Candidate mutations in a nanobody against a PadR family transcriptional regulator

The target was a PadR family transcriptional regulator from Candidatus Hadarchaeia, possibly one domain of the full protein.

Target sequence: MINGNQKWRANLGREMRRGFLSVLLLWILKKRGEPMYGYEIIQTIAKTTQGQWVPKAGTIYPILRRLESKGFVKSEWSSKSAGPSRRYYRITPEGREAERRILLEWKRHMSGFRDFLHDLLEVD

Starting nanobody (VHH), with residues numbered sequentially as in the target: QVQLVESGGGLVQAGGSLRLSCAASERISSDYIMGWFRQAPGKEREFVAAILWERGSTDYADSVKGRFTISRDNNKNTISLQMNSLKPEDTAVYYCAATRGPEPFLPAEQYDHWGQGTQVTVSS

The two are predicted to dock like this:
């Protein structure tokens, strides 16, 4: 049974993870420069995190759909000669701008958070 | 949470046929994949067939192509697996599985929801 404080922290953690994952997905699509299908994206995340995290399709796909609904990602069905028809995703110009702005905000906030931790640790 | 219930397993002679069904407890959204996996004693769970709910696209393991047919019924929220020309090596517990995903090729560890399984035994 999860107590109220752990439940609240679990909810906050999920929201932060979703935000991070949205930016990570945009970054992966941007860096690739070519359309990617969903499982390819999952494998790329696994490689980027050195196996520390292999996300499920059920986690990734809803986020990709949300990014597409915001115009940051675009998808279409395509068949490759050697495989089944797959849904391919690519970043849009709007998505590139969103990723850039979010990363800049993260840089600002991380700098401040680093300074805060530094001050906190010196109180010890 | 989606719950899956398989039915239709049993004992059949080689060359015979069986039809498996899997009912989902909730309406399946268009972004779902549903499929069948099987596990023989002492072996790992292996892919049999899957269907993409939105498009009706299917995929099959090579070992069952031409003999097995997966189908869906949107109104009944079910999938079926028609198994013809059964062989003793088809003997296994058959599991229904479902997940959200952008493509029909996902390994077992990517599926979020699993049924309890139904035994299929093919006698020589």
């Amino acid at each position: 049974m999860i107590n109220g404080n752990q439940k609240w922290r679990a909810n906050l953690g999920r929201e932060m993870r979703r935000g991070f994952l949205s930016v990570l997905l945009l970054w992966i699509l941007k860096k690739r420069g070519e359309p990617m299908y969903g499982y390819e994206i999952i494998q790329t995340i696994a490689k980027t995190t050195q196996g520390q995290w292999v996300p499920k399709a059920g986690t990734i796909y809803p986020i990709l759909r949300r990014l597409e609904s915001k115009g940051f990602v675009k998808s279409e069905w395509s068949s490759k000669s050697a495989g089944p028809s797959r849904r391919y995703y690519r970043i849009t110009p709007e998505g590139r701008e969103a990723e850039r702005r979010i990363l800049l905000e993260w840089k600002r906030h991380m700098s401040g958070f680093r300074d805060f931790l530094h001050d906190l640790l010196e109180v010890d | 949470q989606v719950q899956l219930v398989e039915s239709g397993g049993g004992l059949v002679q080689a060359g015979g046929s069986l039809r498996l069904s899997c009912a989902a407890s909730e309406r399946i959204s268009s972004d779902y994949i549903m499929g069948w996996f099987r596990q023989a004693p002492g072996k790992e769970r292996e892919f049999v067939a899957a269907i993409l709910w939105e498009r009706g696209s299917t995929d099959y393991a090579d070992s069952v192509k031409g003999r097995f047919t997966i189908s869906r019924d949107n109104n009944k929220n079910t999938i079926s697996l028609q198994m013809n020309s059964l062989k003793p090596e088809d003997t296994a517990v058959y599991y229904c599985a479902a997940t959200r995903g952008p493509e029909p090729f996902l390994p077992a560890e990517q599926y979020d929801h699993w049924g309890q399984g139904t035994q299929v035994t093919v006698s020589s």

Every structure and every effect on binding described here was inferred by computation; none was observed in an experiment.

The first candidate carried four mutations: tyrosine in place of Glu54 in CDR2 and, in CDR3, valine in place of Pro102, aspartate in place of Glu103 and arginine in place of Leu106. Glu54 had formed a salt bridge with the target's Arg87, and Pro102 had packed against the target's Tyr61 and Arg87. Glu103 had packed along the target's Tyr37, Gly38 and Tyr39, its side chain hydrogen-bonding to the backbone of the last two, while Leu106 had rested on Tyr39. Grafting the four onto the working design was predicted to loosen its grip on the target, so the starting nanobody was kept. None of the new side chains could be placed reliably. Losing the negative charge opposite Arg87 may have contributed, but the four effects cannot be separated.

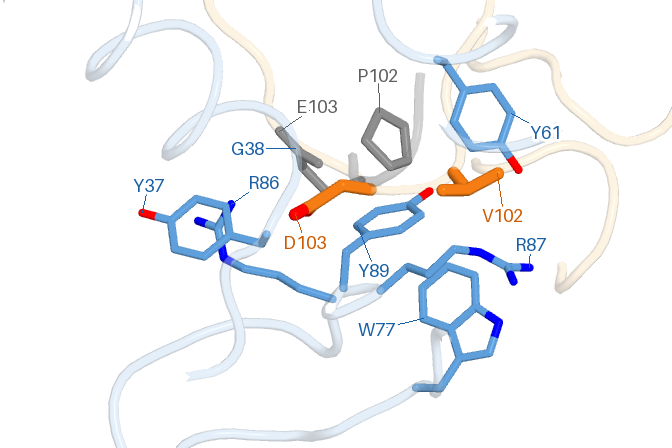
Aspartate in place of Glu103 and valine in place of Pro102, laid onto the earlier design's pose, with the old side chains in gray, the new ones in orange and target residues including Tyr37, Tyr61 and Arg87 in blue. These views use one predicted model apiece and draw its polar contacts as dashes; the discussion ignores those that don't recur across predictions.

The second candidate placed leucine at Pro107 and tyrosine at Gln110, both in CDR3. Pro107 had packed on the target's Tyr39. Gln110 had lain against Tyr39, Ile42 and Lys56, with its side chain hydrogen-bonded to the backbone of the target's Pro55 and Ala57. The reading for this pair was a probable loss in affinity, by prediction, and the working design stood. Neither replacement settled into a trustworthy position. Tyrosine lacks glutamine's amide group, so those hydrogen bonds were probably lost, although the share due to leucine is unknown.

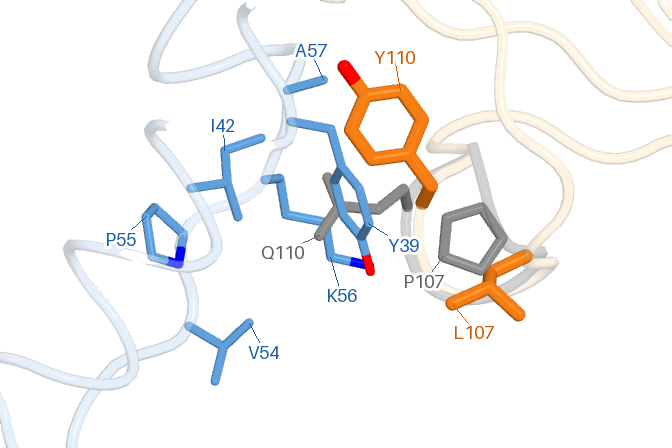
Tyrosine in place of Gln110 and leucine in place of Pro107, laid onto the earlier design's pose, with the target's Tyr39, Ile42, Pro55, Lys56 and Ala57 among the residues drawn.

The third candidate combined alanine in place of Pro102 with tyrosine in place of Glu109. Pro102 had packed on the target's Tyr61 and Arg87, and the backbone of Glu109 had hydrogen-bonded to Lys56. Predicted binding was far up versus the working design, and both mutations were carried forward. Ala102 still packed on Tyr61 and Arg87 and gained a backbone-to-backbone hydrogen bond with Arg87. Tyr109 hydrogen-bonded to the target's Tyr39 and packed on Val54. Glu103 lost its contacts with Gly38, and Phe105 its contact with Pro84. The smaller alanine may have allowed a closer backbone approach, but the pair must share the credit.

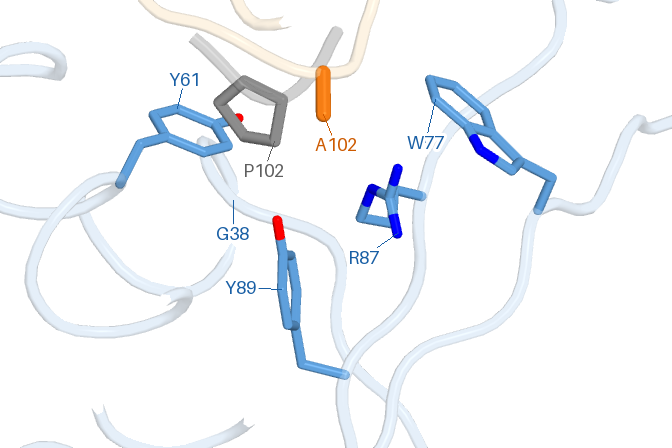
Alanine in place of Pro102, with the target's Gly38, Tyr61, Trp77, Arg87 and Tyr89.

The fourth candidate had phenylalanine in place of Arg55, a CDR2 residue that had packed on the target's strand residue Trp77. Grafting this mutation onto the working design was predicted to loosen its grip on the target, and arginine was retained. Phe55 still packed on Trp77, so the contacts do not explain the loss.

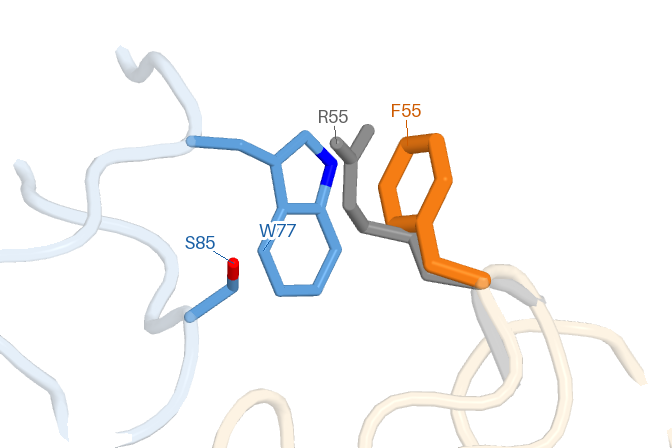
Phenylalanine in place of Arg55, with the target's Trp77 and Ser85.

The fifth candidate put arginine in place of Glu103. In the working design, Glu103 packed on the target's Tyr37 and Arg86, and its side chain hydrogen-bonded to the backbone of Tyr39 and to Tyr61. The reading for this mutation was probably a large loss in affinity, by prediction, and glutamate was kept. Arg103 had no dependable placement. The likely reason is charge: the mutation set a positive side chain where an acidic one had lain beside the target's Arg86.

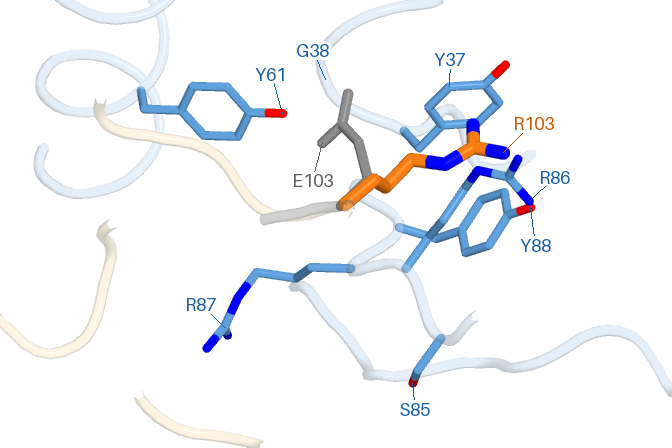
Arginine in place of Glu103, laid onto the earlier design's pose, with the target's Tyr37, Tyr61, Arg86 and Arg87 among the residues drawn.

The sixth candidate paired histidine in place of Gly101 with threonine in place of Glu103. Gly101 had only grazed the target's Tyr61, whereas Glu103 held the contacts just described. Predicted binding was far down versus the working design, which remained unchanged. Neither new residue could be located with confidence. Threonine is shorter than glutamate and uncharged, so it probably could not replace those contacts, though the bulkier His101 may also have interfered.

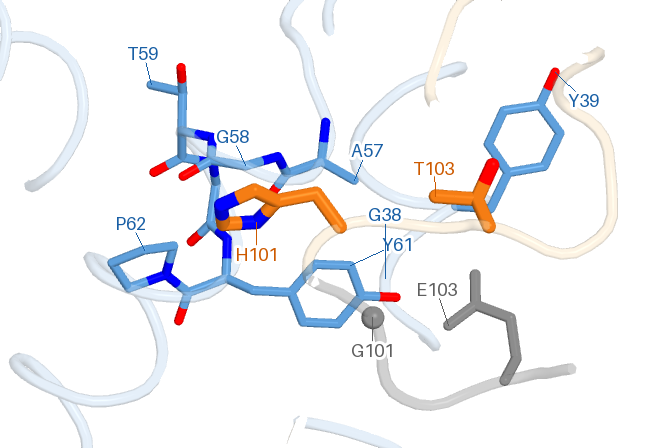
Threonine in place of Glu103 and histidine in place of Gly101, laid onto the earlier design's pose, with the target's Gly38, Tyr39, Gly58 and Tyr61 among the residues drawn.

The seventh candidate placed phenylalanine at Glu103, with the same contacts at stake near Tyr37, Tyr39, Tyr61 and Arg86 of the target. Grafting it onto the working design was predicted to loosen its grip on the target severely, and the mutation was dropped. The modelled position of Phe103 was unreliable. Phenylalanine has no charge and no polar side-chain group, so it could not have kept glutamate's hydrogen bonds.

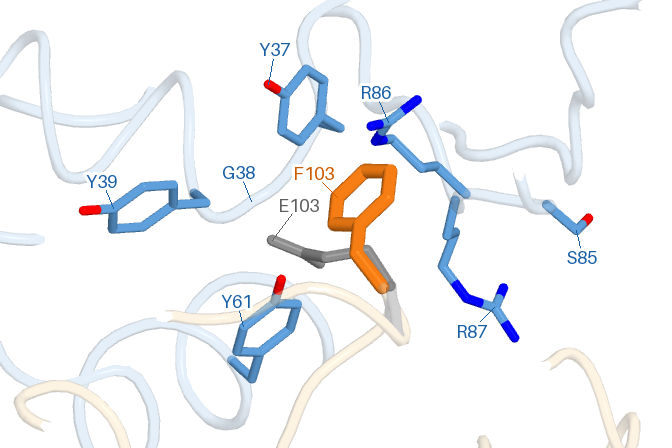
Phenylalanine in place of Glu103, laid onto the earlier design's pose, with the target's Tyr37, Tyr39, Tyr61 and Arg86 among the residues drawn.

The eighth candidate had threonine in place of Pro104, a CDR3 residue that had packed on Pro84 in a target loop. The reading was a probable gain in affinity, by prediction, and Thr104 joined the working design. It packed on the target's Ser85 and hydrogen-bonded to that residue's backbone through both its own backbone and its side chain. Glu103 also came to pack on Tyr39. The polar hydroxyl, absent from proline, probably helped.

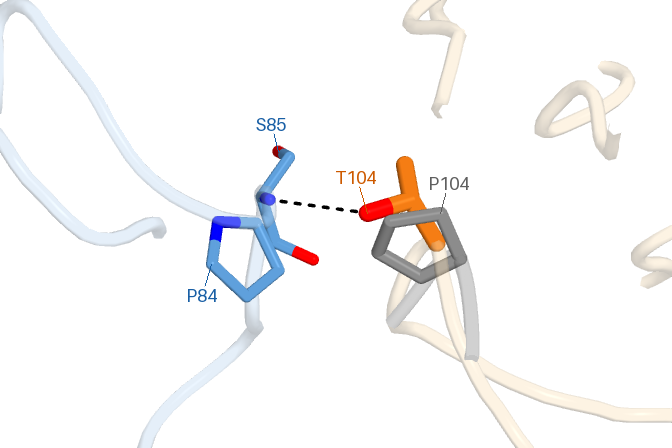
Threonine in place of Pro104, with the target's Pro84 and Ser85.

The ninth candidate placed glutamate at Arg100 in CDR3, which had packed on the target's helix residue Pro62. Predicted binding was flat versus the working design, so arginine stayed. Glu100 packed on Gly58 and Pro62 and formed a salt bridge with the target's Arg65. Opposite charges should suit each other here, yet the contacts do not explain why no gain followed.

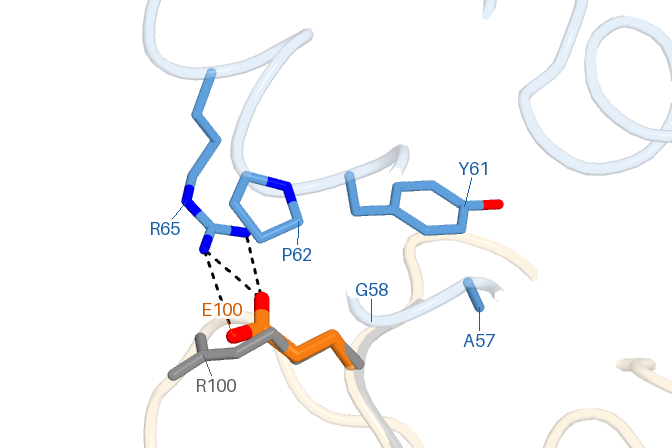
Glutamate in place of Arg100, with the target's Ala57, Gly58, Tyr61, Pro62 and Arg65.

The tenth candidate combined phenylalanine in place of Arg100, which packed on the target's Pro62, with tyrosine in place of Leu106, which packed on Tyr39. Grafting the pair onto the working design was predicted to loosen its grip on the target greatly, and neither mutation was kept. No firm position emerged for either aromatic ring. Their added bulk at Leu106 or lost charge at Arg100 may have mattered, but the pair cannot be divided.

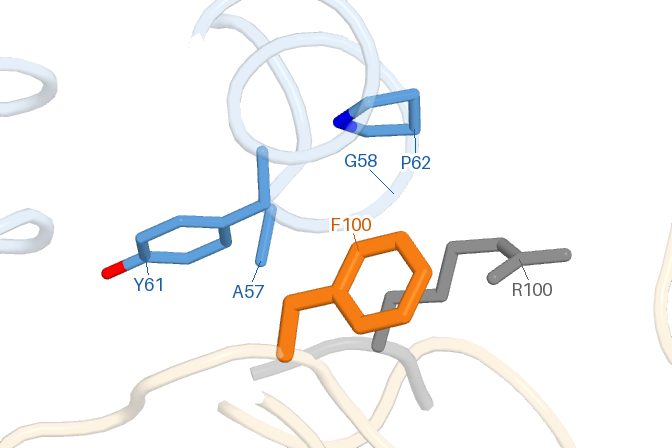
Phenylalanine in place of Arg100, with the target's Ala57, Gly58, Tyr61 and Pro62.

The eleventh candidate joined glutamate in place of Arg100 to tyrosine in place of Phe105. Arg100 had packed on the target's Pro62, while Phe105 had no steady contact with the target. The reading was probably no real difference in affinity, by prediction, and the working design was retained. Glu100 packed on Gly58 and Pro62 and made the salt bridge with Arg65, and Tyr105 packed on the target's Pro84. The added contacts do not account for the flat result.

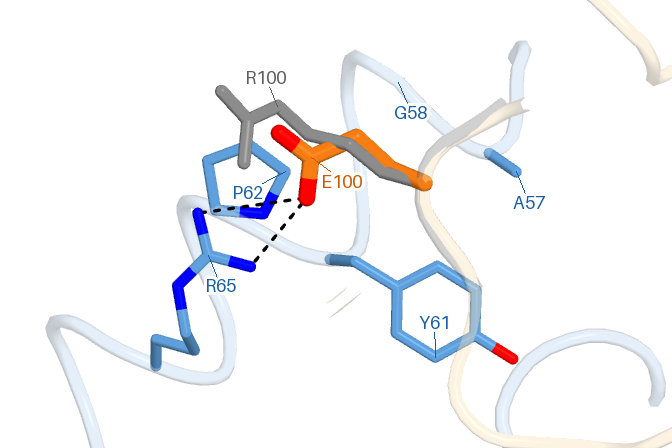
Glutamate in place of Arg100, with the target's Ala57, Gly58, Tyr61, Pro62 and Arg65.

The twelfth candidate carried valine in place of Ile33 in CDR1, threonine in place of Asp59 in CDR2, and glutamate in place of both Arg100 and Tyr109 in CDR3. Ile33 had no steady target contact, Asp59 only skimmed Pro84, Arg100 packed on Pro62, and Tyr109 hydrogen-bonded to the target's Tyr39. Predicted binding was up versus the working design, and all four mutations were carried forward. Thr59 now packed on Pro84, and Glu100 packed on Pro62 and paired with Arg65. Val33 remained without steady contact, and Glu109 made only a marginal one with Lys56. Elsewhere, Glu103 gained a salt bridge with Arg86, while Thr104 no longer packed on Ser85. Better charge pairing is a plausible reason, but no single mutation can be credited.

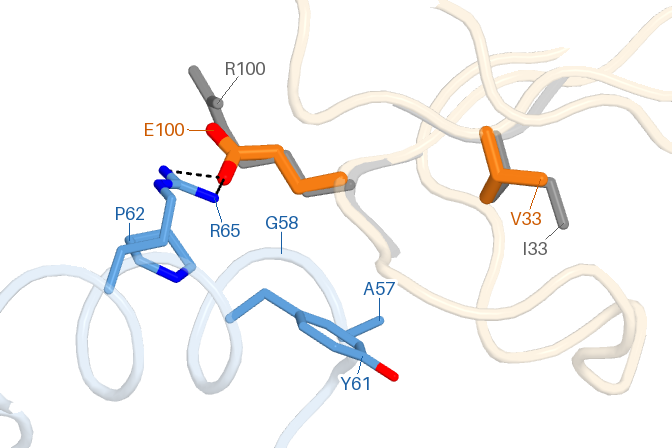
Glutamate in place of Arg100 and valine in place of Ile33, with the target's Ala57, Gly58, Tyr61, Pro62 and Arg65.

The thirteenth candidate had isoleucine in place of Thr104, whose backbone and side chain both hydrogen-bonded to the backbone of the target's Ser85. Grafting this mutation onto the working design was predicted to loosen its grip on the target, and threonine was kept. Ile104 retained only the backbone-to-backbone bond, since its side chain is nonpolar. Asp31 gained a salt bridge with Arg87, and Leu52 and Ser57 gained contacts with Ser85, but Thr59 lost Pro84 and Glu103 lost its salt bridge with Arg86. The missing side-chain hydrogen bond probably contributed.

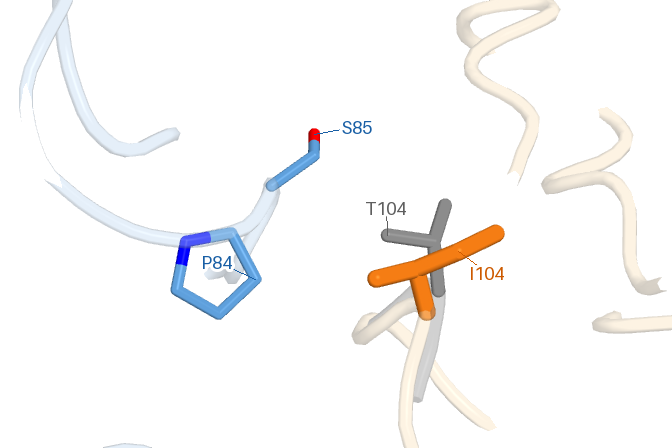
Isoleucine in place of Thr104, with the target's Pro84 and Ser85.

The fourteenth candidate placed tryptophan at both Arg55 and Glu103. Arg55 packed on the target's Trp77. Glu103 packed on Tyr39, Tyr61 and Arg86, hydrogen-bonded to Tyr61 and the backbone of Tyr39, and formed a salt bridge with Arg86. The reading was probably a large loss in affinity, by prediction, and the working design stood. Neither tryptophan had a credible resting place. Losing the acid beside Arg86 is a likely factor, although the two mutations were not tested apart.

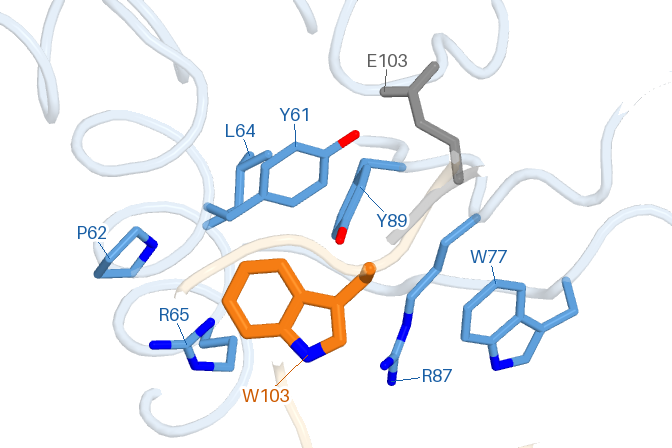
Tryptophan in place of Glu103, laid onto the earlier design's pose, with the target's Tyr61, Arg65, Trp77 and Arg87 among the residues drawn.

The fifteenth candidate carried alanine in place of Thr59, glutamine in place of Leu106, leucine in place of Pro107 and isoleucine in place of Tyr111. Thr59 packed on the target's Pro84, Leu106 and Pro107 both packed on Tyr39, and Tyr111 lightly touched Lys56. Predicted binding was far down versus the working design, and none of the four was adopted. All the replacements were poorly defined in the model. Polar glutamine probably suited the contact with Tyr39 less well than leucine, but the individual contributions are unknown.

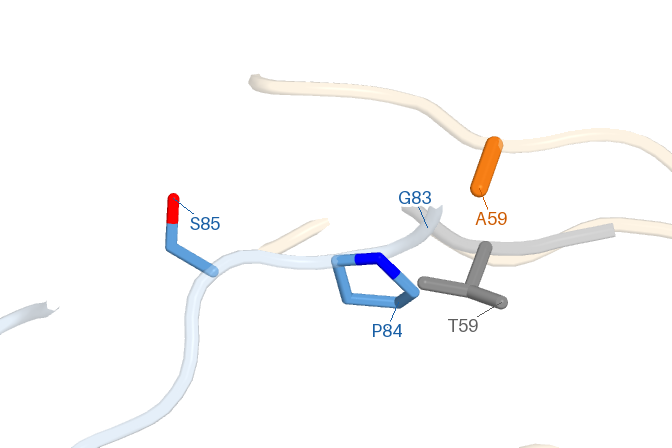
Alanine in place of Thr59, with the target's Gly83, Pro84 and Ser85.

The sixteenth candidate combined asparagine in place of Asp31 in CDR1 with valine, phenylalanine and glutamate in place of Leu106, Tyr111 and Asp112 in CDR3. Asp31 packed on and formed a salt bridge with the target's Arg65, Leu106 packed on Tyr39, Tyr111 brushed Lys56, and Asp112 formed a salt bridge with Lys56. Grafting the four onto the working design was predicted to loosen its grip on the target, and they were not carried forward. Asn31 still packed on Arg65 but, being uncharged, lost the salt bridge. Val106 and Phe111 had no steady contact, and Glu112 exchanged its salt bridge for a side-chain hydrogen bond to the backbone of Gly58. Small gains by Glu100 and Glu103 accompanied losses at Thr59 and Glu103. The lost charge pairs may explain part of the result.

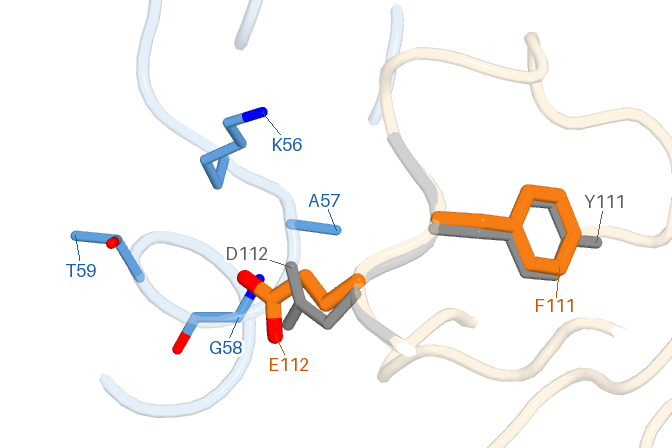
Glutamate in place of Asp112 and phenylalanine in place of Tyr111, with the target's Lys56, Ala57, Gly58 and Thr59.

The best design overall was therefore the twelfth candidate, predicted to bind far better than the starting nanobody. It differed from the start by Val33, Thr59, Glu100, Ala102 and Thr104; position 109 had returned to its original glutamate.

Best design: QVQLVESGGGLVQAGGSLRLSCAASERISSDYVMGWFRQAPGKEREFVAAILWERGSTTYADSVKGRFTISRDNNKNTISLQMNSLKPEDTAVYYCAATEGAETFLPAEQYDHWGQGTQVTVSS

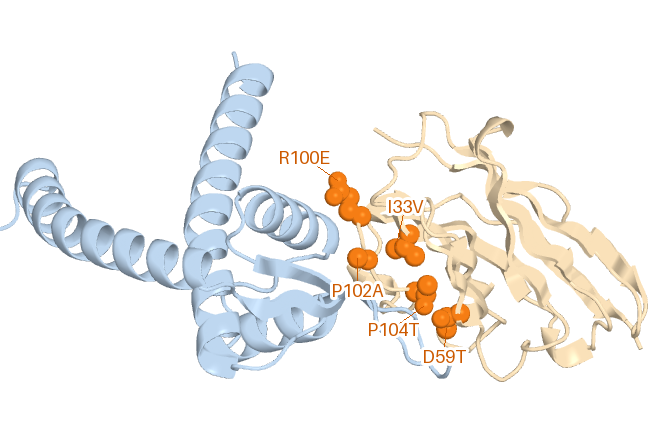
The whole final complex, with the target in pale blue, the binder in pale orange and the side chains that differ from the start as orange spheres.

Taken together, the predictions favor a binder that sets acidic side chains against this target's basic surface. The clearest case was Glu103, which reached Tyr39, Tyr61 and Arg86: arginine and phenylalanine each brought a large predicted loss alone, and aspartate, threonine and tryptophan fared poorly in combinations. Threonine was favored at position 104, where a small polar side chain met the backbone of Ser85; isoleucine was worse there. Arginine was preferred to phenylalanine at position 55, against Trp77, for reasons the contacts do not show.

Other lessons are more tentative. Alanine at 102, beside Tyr61 and Arg87, arrived in a strongly favored pair, whereas valine there belonged to a losing group. Glutamate at 100 could pair with Arg65 but was neutral alone. Asp31 and Asp112 seem worth keeping for their salt bridges with Arg65 and Lys56, as do Thr59 against Pro84, Leu106 and Pro107 against Tyr39, and Gln110 for its hydrogen bonds to the backbone of Pro55 and Ala57. Replacements at these positions were tried only in groups. The predictions advise most strongly against basic or bulky aromatic side chains at 103, and against giving up the polar side chain at 104. Whether any of these designs binds in reality remains unknown.